Side-chain substitutions in a minibinder against a DUF370 protein

The target is a DUF370 domain-containing protein from Bacillaceae.

Target sequence: MYIHVGEDVMVRTDEIIAIIDRDTVQFSEEIQQFLKTKDKNLCNLAKGSYKSLVITTNELYLSPLASSTLKKRSKKYSNYENLL

Starting binder sequence: GFRFALIRRSSGELALAIVDEDEPDNWTFFLITPENADKVILVPPKERAAGEEDMRVAVRQFRERYGEKSPLDFLLDDGRIVEVDLNGNIRVVQ

Computed backbone of the complex, before any changes:
Amino acid sequence: MYIHVGEDVMVRTDEIIAIIDRDTVQFSEEIQQFLKTKDKNLCNLAKGSYKSLVITTNELYLSPLASSTLKKRSKKYSNYENLL
Amino acid sequence: GFRFALIRRSSGELALAIVDEDEPDNWTFFLITPENADKVILVPPKERAAGEEDMRVAVRQFRERYGEKSPLDFLLDDGRIVEVDLNGNIRVVQ
Repeated sequence: MYIHVGEDVMVRTDEIIAIIDRDTVQFSEEIQQFLKTKDKNLCNLAKGSYKSLVITTNELYLSPLASSTLKKRSKKYSNYENLL
Repeated sequence: GFRFALIRRSSGELALAIVDEDEPDNWTFFLITPENADKVILVPPKERAAGEEDMRVAVRQFRERYGEKSPLDFLLDDGRIVEVDLNGNIRVVQ
């Protein structure tokens, strides 16, 4: 199963770890440091500001799509949602 | 590639833990709070979950960064809950 995360880029839903809203990324110093140190794995798909960060097992994507849109496209929720 | 774990604190608060396989001693943690919980979508990958040694390293680093003194639970994708205590002992608790 694949979903579009911006432009022509498709990501396997089985590889997605998390989808995080941009504002939440901006308030997390640890995530920002992670993005800096992993810039070789960082794929910026937004022409302007991005709306979400998609973390996968292989790559990090800055997506122009909102996290709610990507959630709908994934059509999968983890057992972890029941624990929040 | 990246490996990950979902940690539950004794308070019930969750943290997403991520590590680069090439730097297994350098975990990144993202605290999931009531204020940001609706802005984070967790999707369980079927690959690359943290192993036992990963859990021991992650717990040590989490405690160093956040001062945690209680055992930490790891929520696994098969529904098990695994607890890592202050000494690094791992036991299934659910």

Every structure here, and every gain, loss or tie in binding, is computed rather than measured.

1. The predicted effect of D77P on binding is an improvement over the starting design, our first reference. In a binder loop, D77 has no lasting contact with the target, while proline just grazes target Y80. Binder P45 also loses contact with target E15. So light a touch hardly explains the gain, though proline may help by stiffening the loop. This candidate becomes the reference.

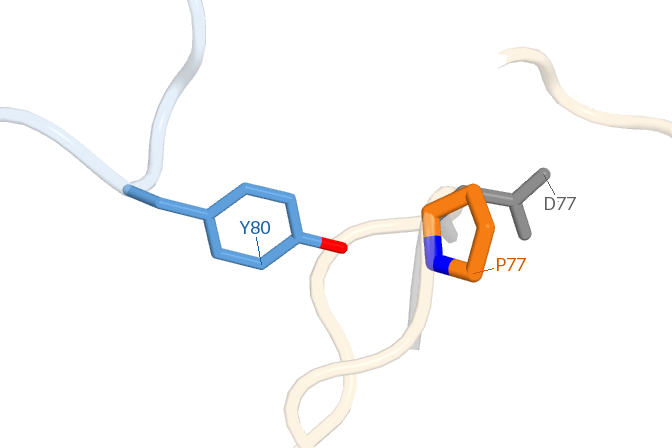
D77P is shown with target Y80, with the old side chain in gray, the new one in orange and target residues in blue. In every panel, a dashed line is a polar contact in that particular model; some don't hold up in repeat predictions, and the text doesn't count them.

2. We change the binder by I18M, and a large predicted loss of binding follows. On the binder's second strand, both isoleucine and methionine rest against target F34 and I55, so the contacts alone do not explain the drop. This hydrophobic patch may suit a compact, branched side chain better than a long, flexible one. We keep I18.

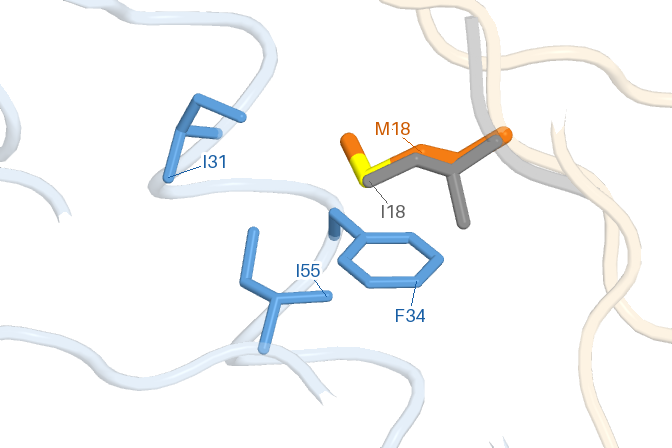
I18M is shown with target I31, F34 and I55.

3. Carrying V40R, the binder is predicted to bind less well than the reference. On the fourth strand, valine lies against target I20, whereas arginine reaches target K71, plausibly a poor exchange of a hydrophobic partner for a positive one. Some contacts form elsewhere, but binder K39 loses its backbone hydrogen bond to target D21, and binder N36 leaves target T24. V40 stays.

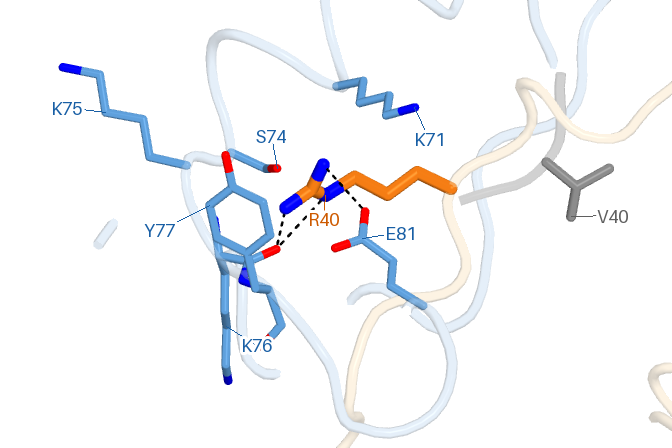
V40R is shown with target K71, S74, K75, K76, Y77 and E81, with the old binder superimposed on the new pose.

4. The model says P44L strengthens the interface. In the loop after the binder's fourth strand, proline contacts target Y80. Leucine keeps that partner, leans on target I17, and forms backbone hydrogen bonds with target I16 and I17. Unlike proline, leucine has a backbone NH to donate, which probably helps the loop pair with the target. Binder L16 also gains contact with target I17, and binder P45 with target D14 and E15. We carry P44L forward.

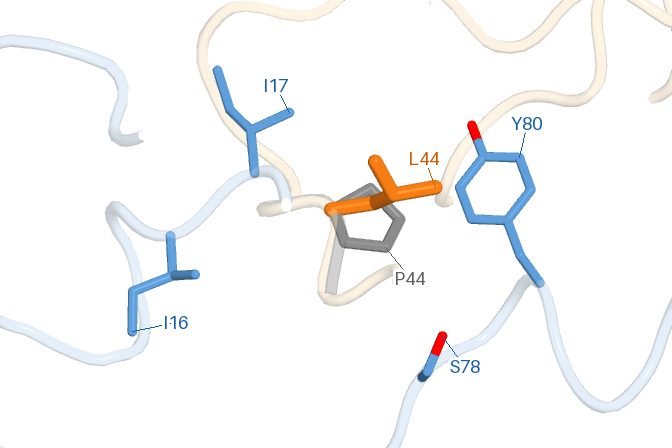
P44L is shown with target I16, I17, S78 and Y80.

5. The model suggests that R65E leaves affinity about where it was. From the binder's first helix, R65 forms a salt bridge with target E30. Glutamate finds no stable partner, and the hydrogen bond from the backbone of binder F29 to target E30 goes too. Since even a charge reversal is tolerated, the bridge appears to contribute little. The reference stands.

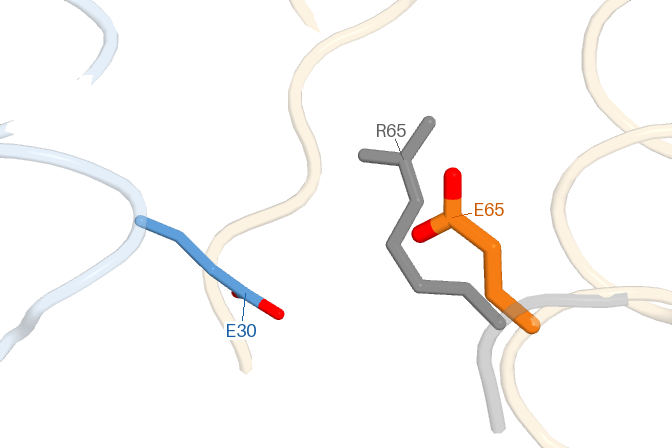
R65E is shown with target E30.

6. By prediction, D78T may leave the binder about as potent at binding as the reference. Neither aspartate nor threonine at this loop position holds a contact with the target, so removing the charge has little to act on. We keep D78.

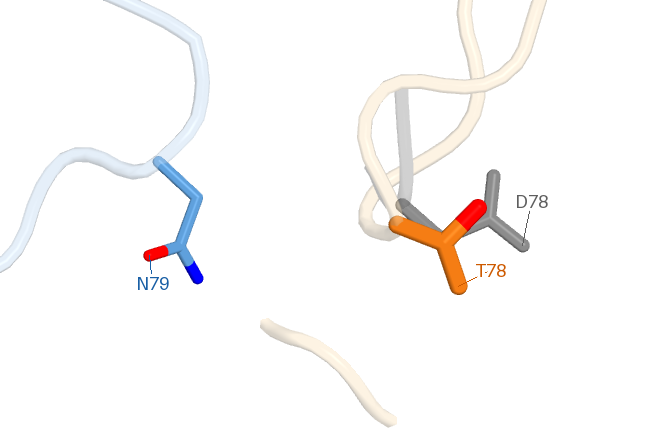
D78T is shown with target N79.

7. The computed effect of P77D, judged against the reference, is neutral. Restoring aspartate removes this loop position's contact with target Y80. Binder L6 and L44 also leave that tyrosine, and L44 no longer leans on target I17, while binder R8 meets target L84. The advantage of proline in the first candidate is not evident with L44 present, and the contacts do not say why. P77 remains in the reference.

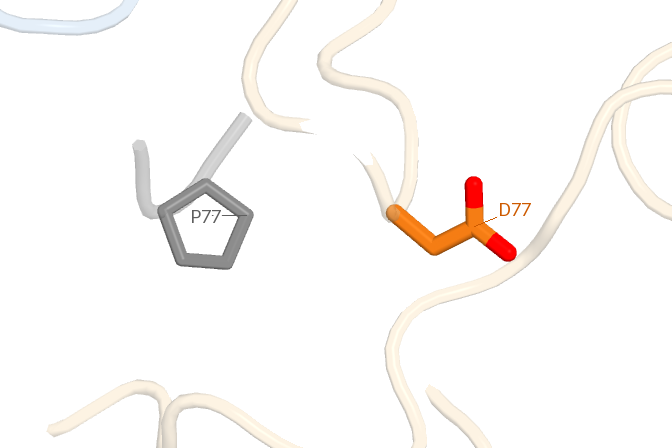
P77D is shown with the old binder superimposed on the new pose and no target residue near enough to draw.

8. We change the binder by E23M, with no net effect on predicted binding. Binder E23, in a loop, forms a salt bridge with target K38, which methionine only brushes. Binder D20 also pairs with that lysine in the starting design, which may make a second acid dispensable. We keep E23.

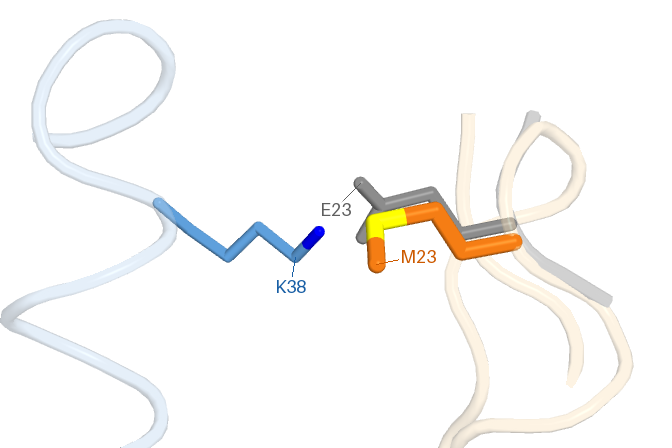
E23M is shown with target K38.

9. Carrying E23R, the binder is essentially unchanged in modelled binding. The salt bridge to target K38 disappears, and arginine settles on no target residue. A flexible side chain on a loop can presumably turn away from a like charge. As with methionine, losing this bridge seems to cost little, and the reference stays.

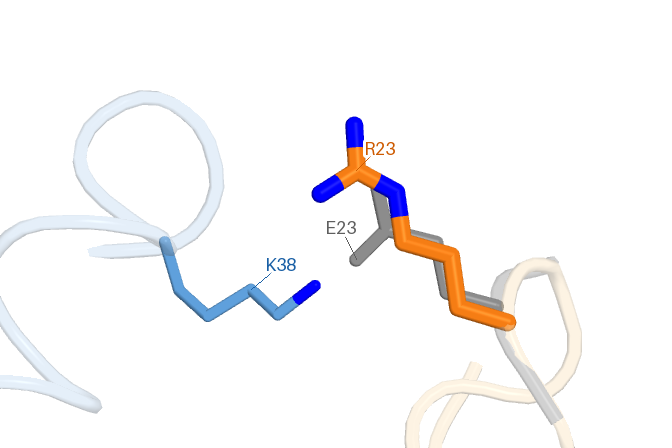
E23R is shown with target K38.

10. The model says L76E leaves the interface about as strong as before. On the binder's fifth strand, leucine and glutamate alike only skim target Y80, suggesting a peripheral position that can accept a charge. Elsewhere, binder L42 gains contact with target Y80, and binder L44 loses its backbone hydrogen bond to target I16. We retain L76.

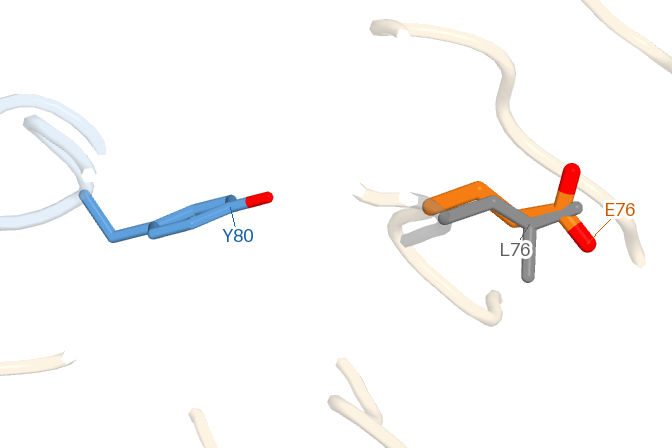
L76E is shown with target Y80.

11. The model suggests that L44M keeps affinity near that of the reference. Methionine preserves the loop's backbone hydrogen bonds to target I16 and I17 and its contact with target Y80, although it no longer nestles against I17. This fits the idea that the backbone here matters more than the exact hydrophobic side chain. L44 stays.

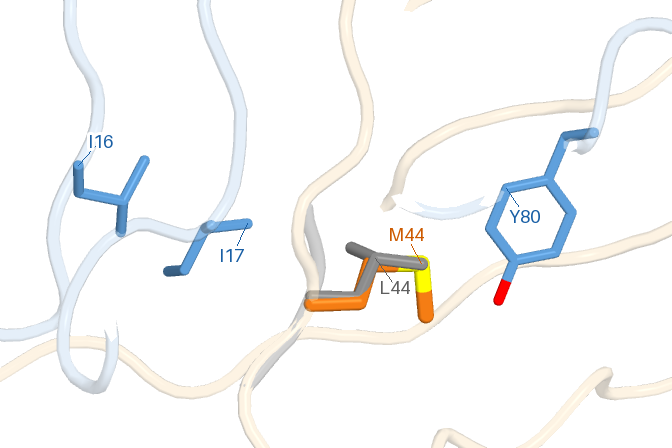
L44M is shown with target I16, I17 and Y80.

12. P45K is predicted to render the binder far less potent at binding than the reference. This loop proline lies along target D14, E15, I16 and I17. Lysine keeps only D14 and brings its positive charge close to target K76, while binder L44 loses its backbone hydrogen bonds to target I16 and I17. Both repulsion and the loss of a rigid loop shape may contribute. We keep P45.

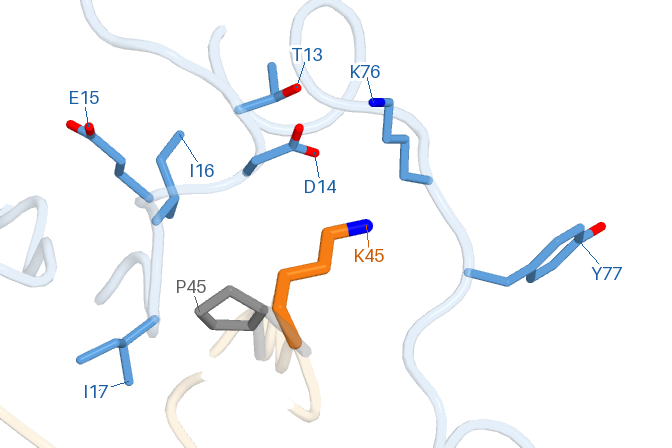
P45K is shown with target T13 through I17, K76 and Y77.

13. The effect of R65M on computed binding is neutral. Methionine on the first helix gives up the salt bridge to target E30 and finds no replacement. Binder F29 and Y66 lose their hydrogen bonds to that glutamate as well. Together with R65E, this suggests that the polar cluster around target E30 is not a main support. The reference is unchanged.

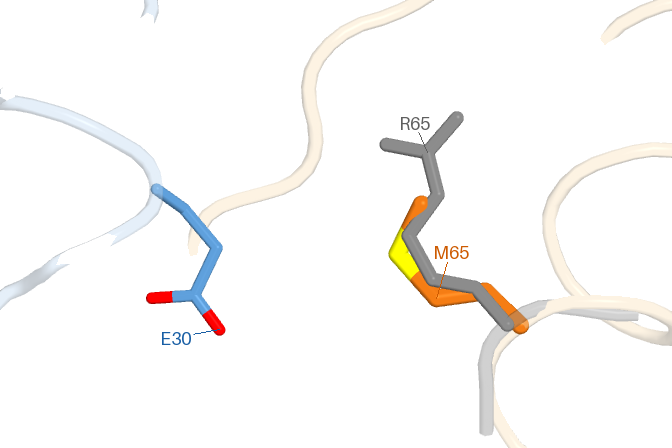
R65M is shown with target E30.

14. We change the binder by F30L, and predicted binding improves. On the third strand, phenylalanine contacts target I20, T24, S28 and I31, and leucine keeps all but S28. Binder T28 now reaches target I31 and binder L42 meets target Y80, although some hydrophobic contacts lapse, including binder V40 with target I20. The smaller side chain may let the strand settle more comfortably against the target. This candidate becomes the reference.

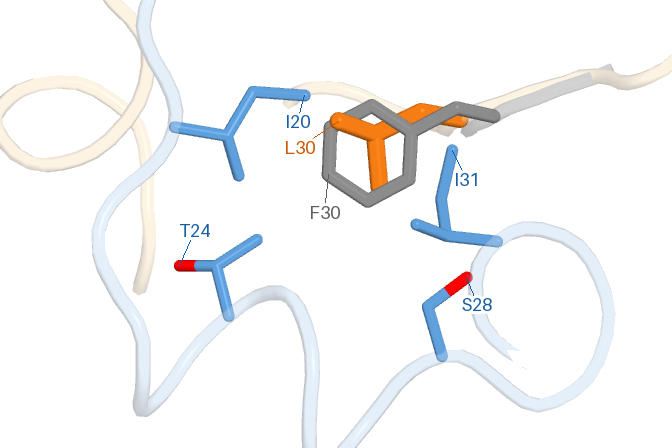
F30L is shown with target I20, T24, S28 and I31.

15. Carrying L6V, the binder is expected to bind about as well as the reference. On the first strand, both residues sit against target Y80, and no other contact changes. A shorter hydrophobic side chain appears sufficient but offers no advantage, so L6 stays.

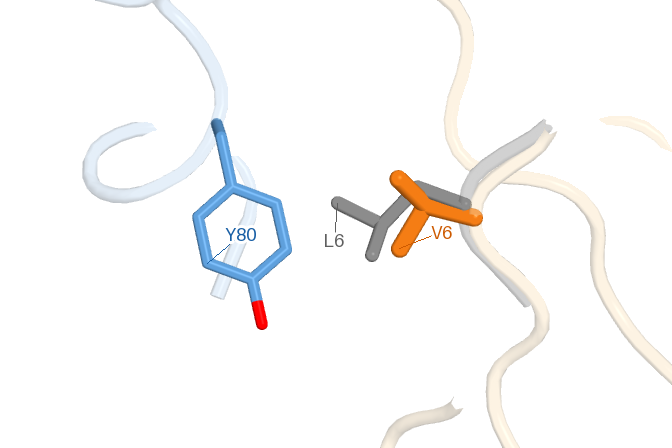
L6V is shown with target Y80.

16. The model says F4I greatly weakens the interface. Isoleucine on the first strand still touches target I17, as phenylalanine does, but the surroundings shift. Binder F2 no longer rests on target T57, binder I18 leaves target I55, and binder L44 loses its backbone hydrogen bond to target I16. New contacts with target S78, N79 and L84 evidently do not compensate. The broad ring may fill space that keeps the neighboring residues seated. We keep F4.

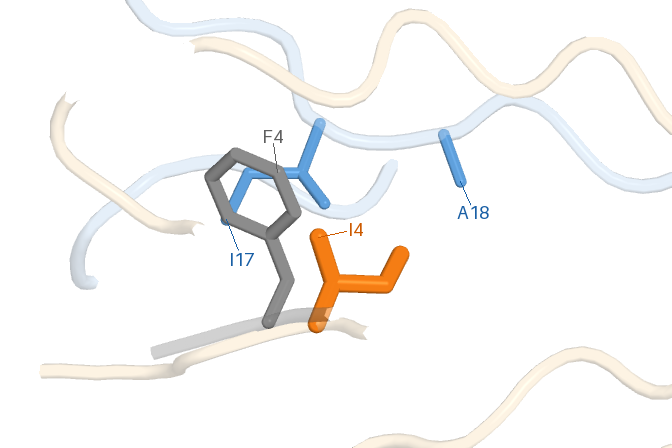
F4I is shown with target I17 and A18.

17. The model suggests that F4Y leaves affinity where it was. Tyrosine keeps the contact with target I17, and nothing changes elsewhere. Set beside F4I, this points to a preference for a large, flat ring, with room for a hydroxyl. The reference retains F4.

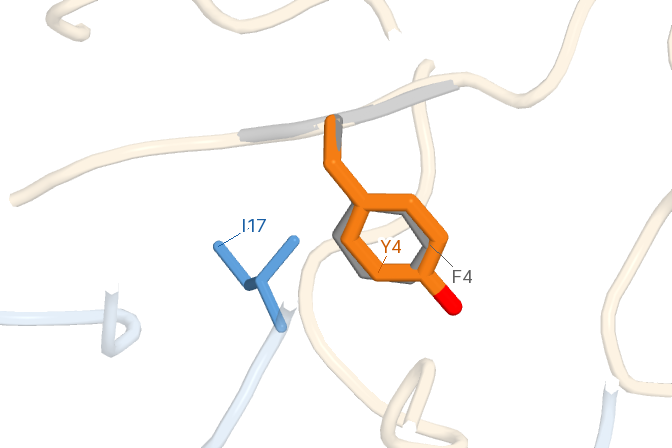
F4Y is shown with target I17.

The best design overall carries F30L+P44L+D77P. It is predicted to bind far better than the starting design, and its interface is modelled with confidence.

Final binder sequence: GFRFALIRRSSGELALAIVDEDEPDNWTFLLITPENADKVILVLPKERAAGEEDMRVAVRQFRERYGEKSPLDFLLPDGRIVEVDLNGNIRVVQ

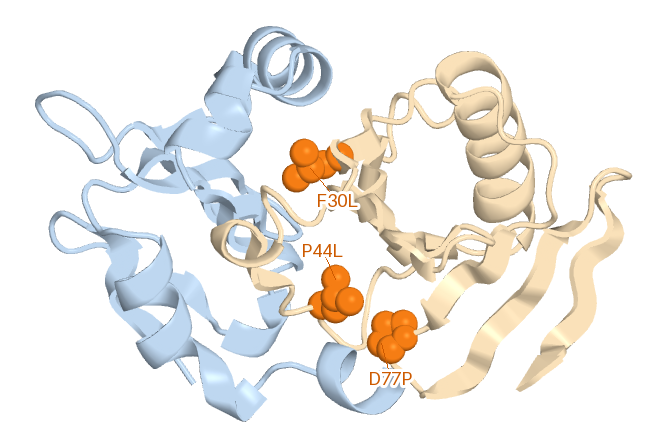
The whole final complex is shown with the target in pale blue, the binder in pale orange and the side chains that differ from the start as orange spheres.

So what does this target want from a binder? The predictions favor well-fitted hydrophobic side chains on the binder's strands. That means an aromatic ring at position 4 against target I17, isoleucine at 18 against target F34 and I55, and leucine rather than phenylalanine at 30 against target I20, T24 and I31.

They also favor backbone pairing with target I16 and I17, supported by leucine or methionine at binder position 44 and proline at 45. Binder F2 and I41 make broad contacts too, though no candidate tests them. Near target Y80, leucine or valine serves at binder position 6, while the benefit of proline at 77 depends on the rest of the sequence. The salt bridges from binder positions 23 and 65 each appear dispensable.

The substitutions to avoid, according to the predictions, are isoleucine at binder position 4, methionine at 18, arginine at 40 and lysine at 45. The first two stay hydrophobic but change shape, and the last two trade nonpolar contact for a positive charge near a target lysine.